Client: How does a binder grip a surface where aromatic rings and prolines lie among charged side chains? Covering nonpolar groups usually pays, but burying a charge without a partner is costly. That is the problem posed by galectin-related protein isoform X2 from Poeciliinae.

The target is: MHNLILNHIKLSLCCHGNTLCFQEVPFRGHITGGLQPGKKVILVGVVDPSPDRFYIALTCGRGSREPPPNVALELCVRFKDRQILRRACMSGSWGEVERAVPFFPFIKDQPFKVEIRCEHGRFQALVDGQQLFSFQHRVLPLSHVDTLWIKGSLKITKLA

My starting nanobody is: QVQLVESGGGSVQAGGSLRLSCAASGSTSSINAMGWFRQAPGKEREGVAALWTSSGTTYYANSVKGRFTVSLDNAKNTVYLQMNSLKPEDTALYYCAANVYGLGGGLEPEYYDYWGQGTQVTVSA

Computed backbone of the complex, before any changes:
Amino acid sequence: MHNLILNHIKLSLCCHGNTLCFQEVPFRGHITGGLQPGKKVILVGVVDPSPDRFYIALTCGRGSREPPPNVALELCVRFKDRQILRRACMSGSWGEVERAVPFFPFIKDQPFKVEIRCEHGRFQALVDGQQLFSFQHRVLPLSHVDTLWIKGSLKITKLA
Amino acid sequence: QVQLVESGGGSVQAGGSLRLSCAASGSTSSINAMGWFRQAPGKEREGVAALWTSSGTTYYANSVKGRFTVSLDNAKNTVYLQMNSLKPEDTALYYCAANVYGLGGGLEPEYYDYWGQGTQVTVSA
């Protein structure tokens, strides 16, 4: 297994020798050292041809427990009504859902690039270079946010 | 895929009790949360009670706290809603729902992926 060290986060990938493995959905990966201000997650993917919804989440704890009781950010992209929902979970209690976005950038069967930047007080999310939302930190410390989840109607082409 | 079948609805006088059941089948190991929702005529669907299947953490609407209890029987893949001290305003079509793709459901219908057909609960004065 090789640890890819990128300018953003360090994920553990399943690799043999010098060949990188394709990332399957559902995906769960460990973020070495957790998050801190200045780190970011980049997901390049393709929306499924007949999508329902997909999720990107940042969670605490490397245990096998599903679902995790501490979720720093769960992003839900829902195609039926073109909603992008964001929430957090603290010790099993889900907080208020945030919904406002300036546009819905995901198109069935098309590639996209999501960037989630961890800033001092918030996450900032961009899609294809355009800001989509901000989400104030509810779960601290950021160093405990050490797991990335990706589920649903998409394929992963690159993850950093 | 997950299929959900509710049962246990019926008519009861105010102050009475009912127990709803929701049997899950199919890919049940993928279920992260199960919840109960209700819809009265002319009203929006609202969350009543829900739980995370792994931790047992529960959520309740303020209108039912202390009267309703959600529970899970893992061996039967069945979630229950015990409804005590029923009031006429509890009259509604009650739906069971499951969250499979997310990290839990809470009381927001938008986070639930699979739904049952509903079972009617009628509470007479």
């Amino acid at each position: 297994m090789h640890n890819l060290i990128l300018n953003h986060i360090k994920l553990s990938l399943c690799c043999h020798g010098n060949t990188l493995c394709f990332q399957e959905v559902p995906f769960r990966g460990h973020i070495t050292g957790g998050l801190q201000p200045g780190k970011k997650v980049i997901l390049v993917g393709v929306v499924d041809p007949s999508p329902d919804r997909f999720y990107i989440a940042l969670t605490c704890g490397r245990g096998s427990r599903e679902p995790p009781p501490n979720v720093a950010l769960e992003l839900c992209v829902r195609f039926k009504d073109r909603q992008i929902l964001r929430r957090a979970c603290m010790s099993g209690s889900w907080g208020e859902v945030e919904r406002a976005v300036p546009f819905f950038p995901f198109i069935k069967d098309q590639p996209f690039k999501v960037e989630i930047r961890c800033e001092h007080g918030r996450f900032q999310a961009l899609v294809d270079g355009q800001q989509l939302f901000s989400f104030q930190h509810r779960v601290l410390p950021l160093s405990h946010v050490d797991t990335l989840w990706i589920k649903g109607s998409l394929k992963i082409t690159k993850l950093a | 895929q997950v299929q959900l079948v509710e049962s246990g609805g019926g008519s009861v006088q105010a102050g009475g009790s009912l127990r709803l059941s929701c049997a899950a089948s199919g890919s049940t190991s993928s279920i992260n949360a199960m919840g109960w929702f209700r819809q009265a005529p002319g009203k929006e669907r609202e969350g009543v009670a829900a739980l995370w299947t792994s931790s047992g953490t529960t959520y309740y609407a303020n209108s039912v706290k202390g009267r309703f209890t959600v529970s899970l029987d893992n061996a039967k893949n069945t979630v229950y809603l015990q409804m005590n001290s029923l009031k006429p305003e509890d009259t509604a079509l009650y739906y069971c729902a499951a969250n499979v793709y997310g990290l839990g459901g809470g009381l927001e219908p938008e986070y639930y992926d699979y739904w049952g057909q509903g079972t009617q609960v009628t509470v007479s004065a």

Consultant: The structures here are models, so every effect on binding is predicted rather than measured. Numbering runs sequentially along each chain, without an antibody scheme, and each mutant is built on the running best.

Client: What does W52K+T57L do in the binder's CDR2?

Consultant: It is disfavored by the calculation. The pair trades an aromatic ring for a positive charge and a small hydroxyl side chain for a hydrocarbon. Neither the start nor the mutant has a reliable placement on the target, so contacts cannot explain the difference. The start remains the running best.

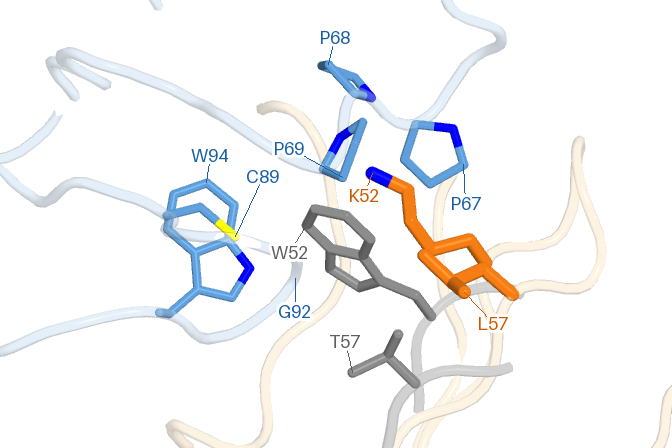
W52K+T57L near target P67, P68 and W94, with old side chains gray, new ones orange and target residues blue. In every panel, a dashed line is a polar contact in that particular model; a bond that most other predictions lack is treated as absent in the text.

Client: And L103F+G105V, in CDR3?

Consultant: That is computed to be favorable, and it becomes the running best. The nanobody now has a well-defined position. Binder F103 nestles among target A57, T59, P68, E74, W94, W149 and K151, with a backbone hydrogen bond to E74, while binder V105 rests against target P67. A flat ring plausibly suits this tryptophan-lined pocket, and valine offers proline a nonpolar surface that glycine lacks. The credit belongs to the pair.

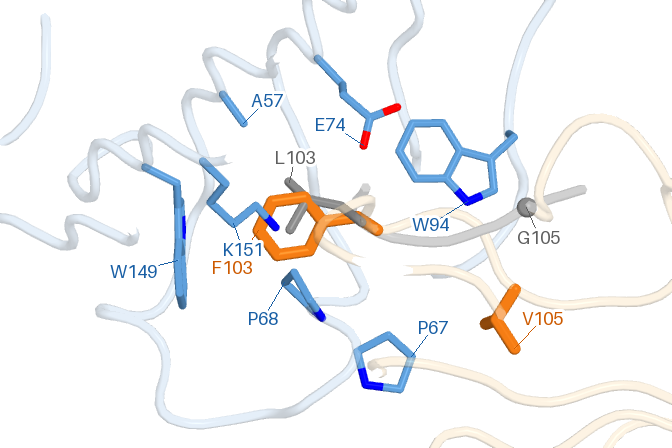
L103F+G105V with target A57, P67, P68, E74, W94 and W149.

Client: How about Y59L+F103Y+Y114G?

Consultant: The calculation strongly disfavors it, and the placement becomes uncertain. Binder Y59 in CDR2 and Y114 in CDR3 only graze target P67 and D52, respectively, whereas F103 is well surrounded. An added hydroxyl may be hard to accommodate in that pocket, though losing the other rings could matter too.

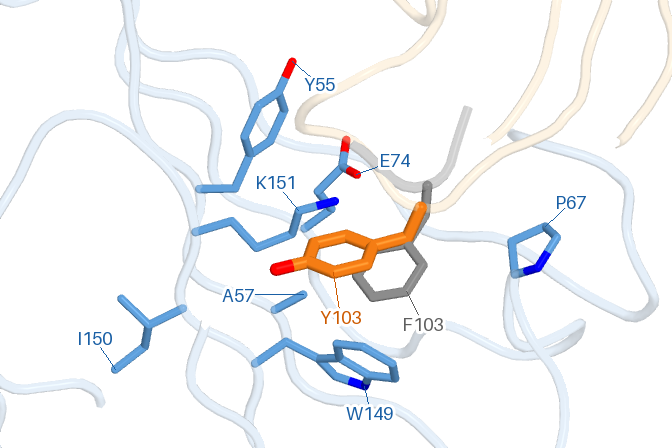
F103Y with target Y55, A57, E74, W149 and K151.

Client: What happens with S55D+G104L?

Consultant: This mutant is computed to be very unfavorable, with no dependable binding mode. In the running best, binder S55 hydrogen-bonds to the backbone of target E66, and binder G104 brushes target E74 and W94. Aspartate beside a glutamate could be repelled, but this pair cannot separate that effect from the leucine's.

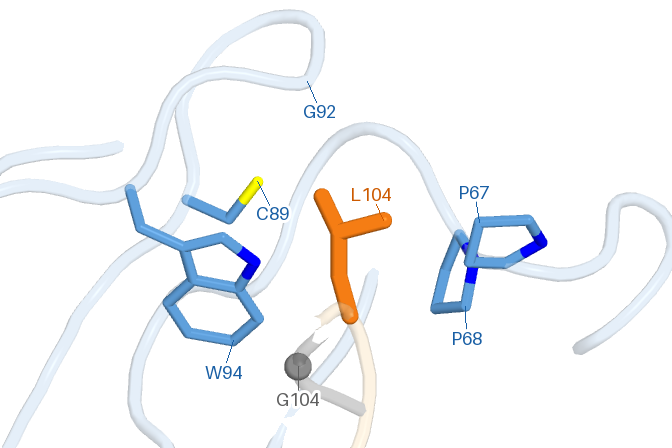
G104L laid onto the earlier design's pose, near target P67, P68 and W94.

Client: What about W52F+S54K+G102P?

Consultant: It is heavily disfavored, and no clear complex emerges. Binder W52 lies against target E66 and P67, S54 hydrogen-bonds to E66, and binder G102 skims target Y55 and E74. A smaller ring and a long lysine may disturb the CDR2 fit, while proline restricts the CDR3 backbone. Any of these could be responsible.

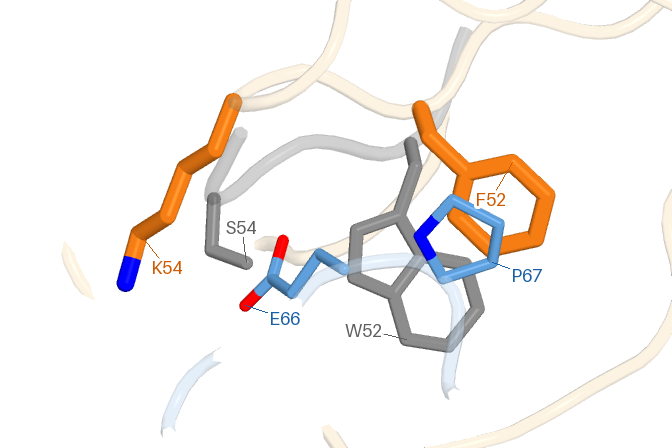
W52F+S54K beside target E66 and P67.

Client: How does N32T+Y101L+G104L fare?

Consultant: It is strongly favored by the calculation, and all three replacements join the running best. Where glycine offers only glancing contact, binder L104 presses against target W94 and R87, plausibly covering the indole and the arginine's hydrocarbon stem. That makes S55D the likelier liability in the earlier pair, although the backgrounds differ.

Binder L101 gives up tyrosine's packing against target K151 and G152, but keeps the contact with Y55 and the backbone hydrogen bond to K151. Next door, binder V100 gains contact with target R53 and a backbone hydrogen bond to Y55, suggesting a better-seated loop. In CDR1, N32T loses a faint contact with target K151. No replacement's share is isolated.

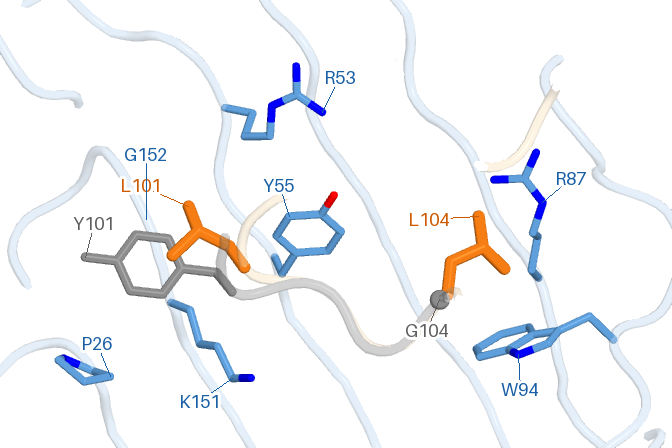
Y101L+G104L with target R53, Y55, R87, W94, K151 and G152.

Client: What is the prediction for T57I+F103V+L104R?

Consultant: Very unfavorable, with the binding position unresolved. Isoleucine lacks the hydroxyl of binder T57, which hydrogen-bonds to the backbone of target E66. Valine probably underfills the pocket around binder 103, and arginine at 104 would bring a positive charge beside target R87.

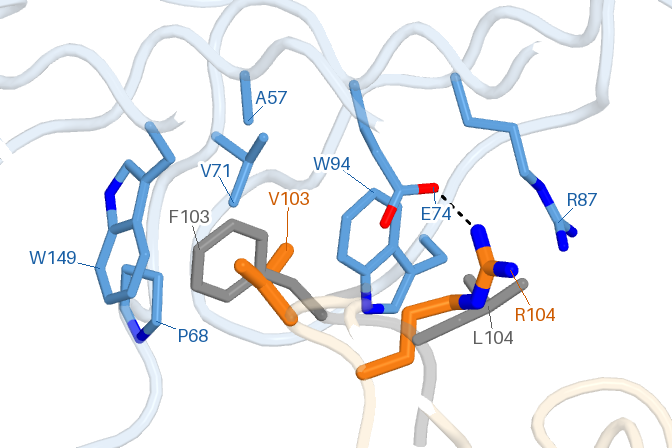
F103V+L104R with target A57, P68, E74, R87, W94 and W149.

Client: And L101V+G102Y?

Consultant: The calculation disfavors it by a wide margin and yields no trustworthy arrangement. Valine is shorter than binder L101 and may reach target Y55 less well. Tyrosine adds a large ring where binder G102 passes target Y55, E74 and K151, so crowding is also possible.

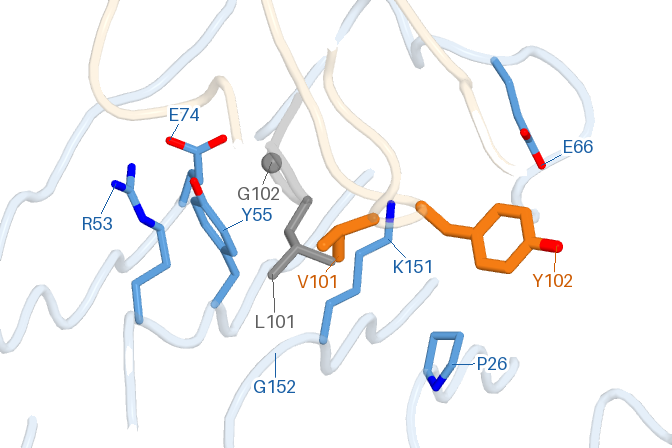
L101V+G102Y with target R53, Y55, E74 and K151.

Client: What does G102D+Y114S give?

Consultant: A strongly disfavored mutant that cannot be placed with confidence. Aspartate at binder 102 would sit near target E74, where like charges may repel. Serine is also probably too short to preserve the hydrogen bond from binder Y114 to target D52.

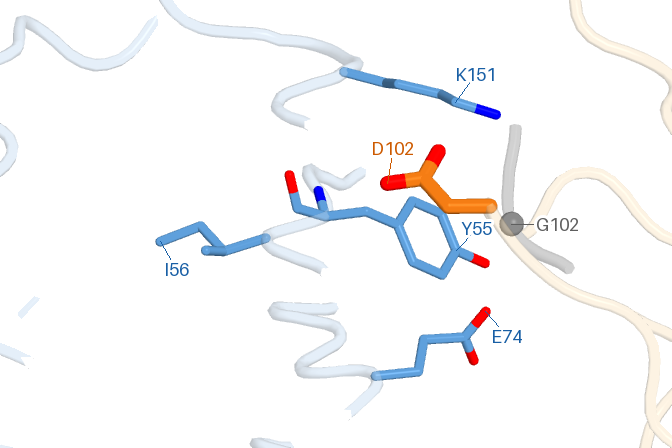
G102D laid onto the earlier design's pose, with target Y55, I56, E74 and K151.

Client: How about V100T+L101Y+F103L?

Consultant: It is computed to be much less favorable, although it still has a defined position. Binder T100 keeps the backbone hydrogen bond to target Y55 but loses the packing against R53. Binder Y101 spreads over target R53, Y55, K151 and G152, yet lacks the backbone hydrogen bond to K151. Binder L103 stays in the pocket and picks up target V71, while losing A57, T59 and K151. Broader contact at 101 apparently cannot make up for these losses.

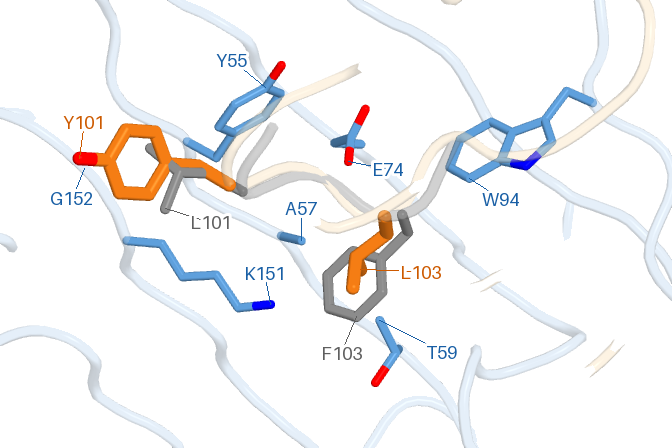
L101Y+F103L with target Y55, A57, T59, E74, W94 and K151.

Client: What about L101S+L104G+Y111R?

Consultant: That combination is strongly disfavored. Binder S101 only grazes target Y55 and K151, and G104 exchanges leucine's packing against target R87 and W94 for a backbone hydrogen bond to E74. Y111R takes another partner away from target W94. The arginine forms a salt bridge with target E74 but lies against the like-charged R87.

Elsewhere, a salt bridge appears between binder E108 and target R87, while the one between binder D113 and target R78 disappears. My inference is that the new charge pairs do not repay the lost nonpolar contact.

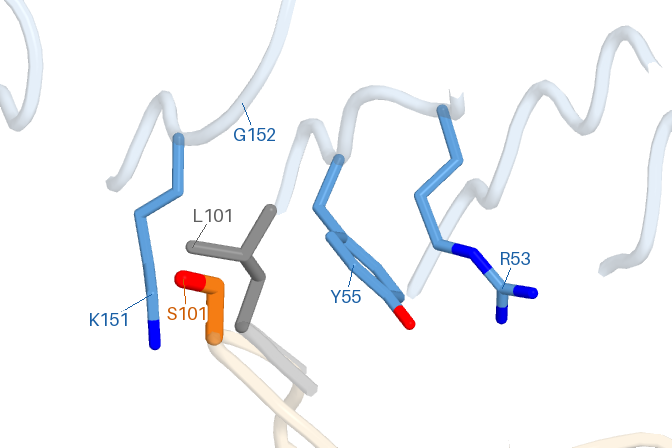
L101S with target R53, Y55, K151 and G152.

Client: Where does S55G+Y59F+L101I land?

Consultant: It is computed to be highly unfavorable, and its orientation is uncertain. Glycine removes the binder S55 side chain from target E66, while isoleucine moves the branch at 101 closer to a backbone that hydrogen-bonds to target K151. Either seems a likelier cause than Y59F, since binder Y59 hardly meets target P67.

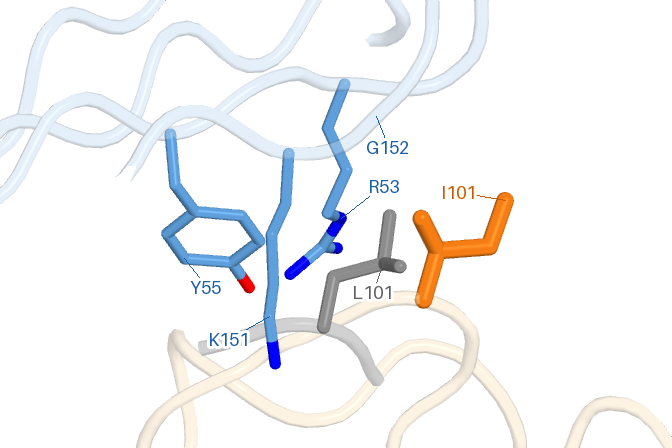
L101I with target R53, Y55, K151 and G152.

Client: And W52I+L104D+V105M?

Consultant: The calculation strongly disfavors it, leaving no convincing complex. Binder W52 and V105 both lean on target P67, and both change shape here. Aspartate at binder 104 might pair with target R87, but it would be a poor substitute for leucine against the ring of W94.

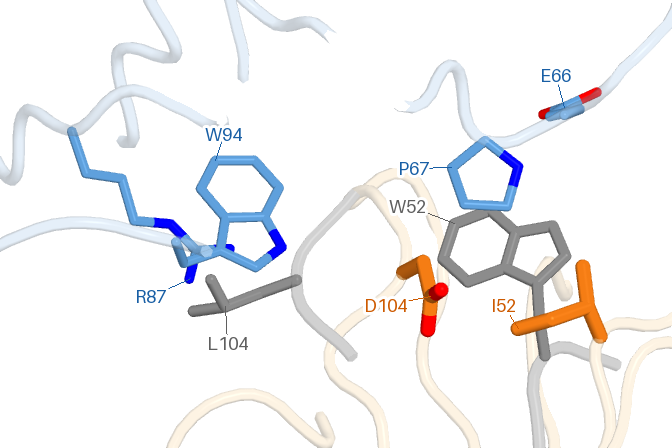
W52I+L104D with target E66, P67, R87 and W94.

Client: What comes of F103I+V105G?

Consultant: It is very unfavorable in the calculation, and the defined placement is lost. Isoleucine is nonpolar but cannot present a flat face to target W94 and W149, while glycine withdraws the side chain that meets target P67. The mutant resembles the start, which also has an aliphatic residue at 103 and glycine at 105.

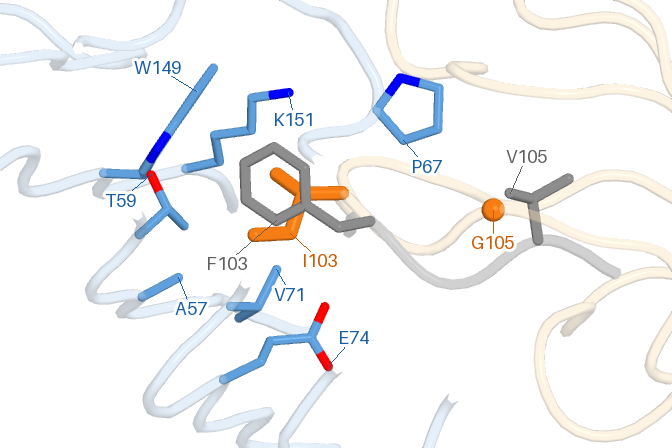
F103I+V105G with target A57, T59, P67, E74 and W149.

Client: What if the pair is L101D+F103I?

Consultant: That is also strongly disfavored, with no settled position even though binder V105 is retained. Besides removing the ring at 103, it puts a carboxylate where leucine covers target Y55, which probably carries a cost in shedding water.

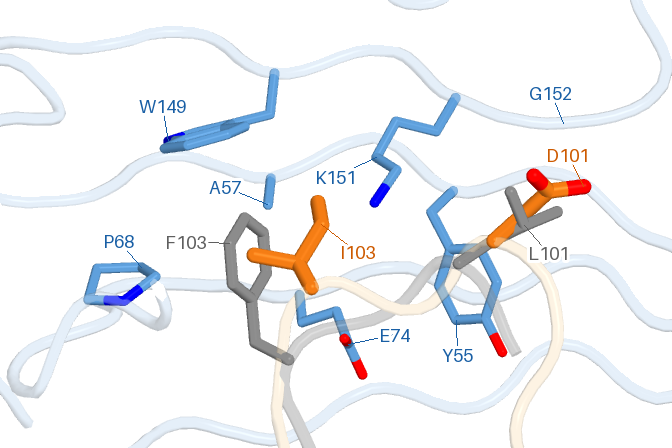
L101D+F103I with target Y55, A57, P68, W149 and K151.

Client: And S55D+L101W+F103I?

Consultant: It is computed to be far less favorable, and its geometry is unreliable. Binder D55 would approach the acidic target E66, and W101 adds bulk by target Y55. F103I is common to these last three mutants, which makes it a suspect, though it does not appear alone.

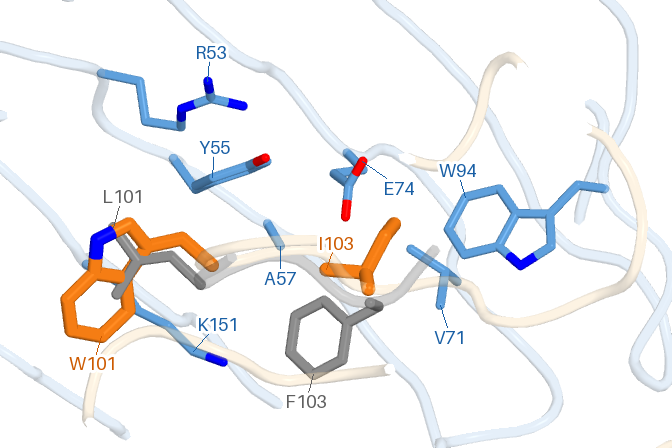
L101W+F103I laid onto the earlier design's pose, with target R53, Y55, A57, W94 and K151.

Client: How does V100S+G102F+Y111W compare?

Consultant: The calculation heavily disfavors it and leaves the binding mode undetermined. Serine reduces the nonpolar surface that binder V100 offers target R53, and tryptophan enlarges the ring beside target W94. Phenylalanine joins proline, tyrosine and aspartate as replacements for binder G102 in disfavored mutants, hinting that the loop needs glycine's small size or flexibility.

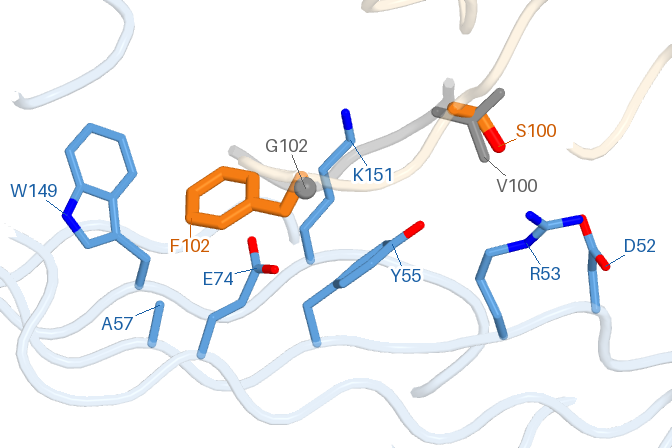
V100S+G102F with target R53, Y55, E74 and K151.

Client: What about S54P+L101W+F103H?

Consultant: It is computed to be roughly neutral, so the running best stays. Binder H103 keeps contact with target P68, W94 and W149 and the backbone hydrogen bond to E74. It loses A57, T59 and K151 but adds a side-chain hydrogen bond to E74. Binder W101 covers target P26, Y55, K151 and G152 while preserving the backbone hydrogen bond to K151.

In CDR2, S54P trades a hydrogen bond to target E66 for a backbone one to R65, which binder W52 and S55 now engage too. The gains and losses appear to cancel.

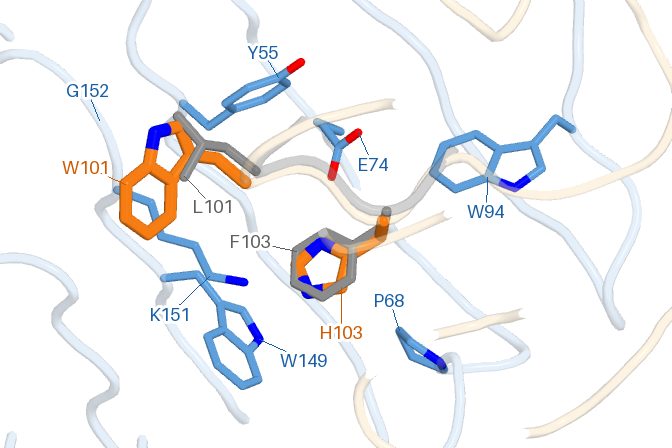
L101W+F103H with target Y55, P68, E74, W94, W149 and K151.

Client: Which design is best overall?

Consultant: The one carrying N32T+Y101L+L103F+G104L+G105V. The calculation strongly favors it over the start, and its interface is predicted with confidence.

Its sequence is: QVQLVESGGGSVQAGGSLRLSCAASGSTSSITAMGWFRQAPGKEREGVAALWTSSGTTYYANSVKGRFTVSLDNAKNTVYLQMNSLKPEDTALYYCAANVLGFLVGLEPEYYDYWGQGTQVTVSA

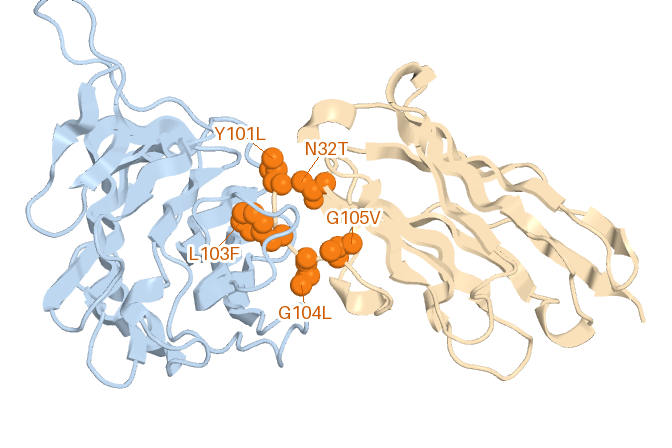
The whole final complex, with the target pale blue, the binder pale orange and side chains that differ from the start as orange spheres.

Client: So what does this target want from a binder?

Consultant: The predictions favor a CDR3 with a nonpolar center, held in register by backbone hydrogen bonds from binder 100, 101 and 103. Because the replacements come in groups, each positional preference is an inference.

Binder 103 appears to need a flat ring for the pocket lined by target W94 and W149. Phenylalanine fits, and histidine is tolerated in one combination. Around it, the favored binder residues are V100 against target R53, L101 against Y55, L104 against R87 and W94, V105 against P67 and Y111 against W94, with glycine kept at 102. Tryptophan can also serve at 101, depending on its companions.

At the edges, binder W52, S54, S55 and T57 hold the target's E66 and P67 through an aromatic ring and small hydroxyl side chains. Binder D113 forms salt bridges with target R53 and R78, and binder Y114 hydrogen-bonds to target D52.

The predictions disfavor combinations that put an aliphatic residue or tyrosine at binder 103, replace G102, put a short, charged or beta-branched residue at 101, place a charge at 104, or bring aspartate to 55.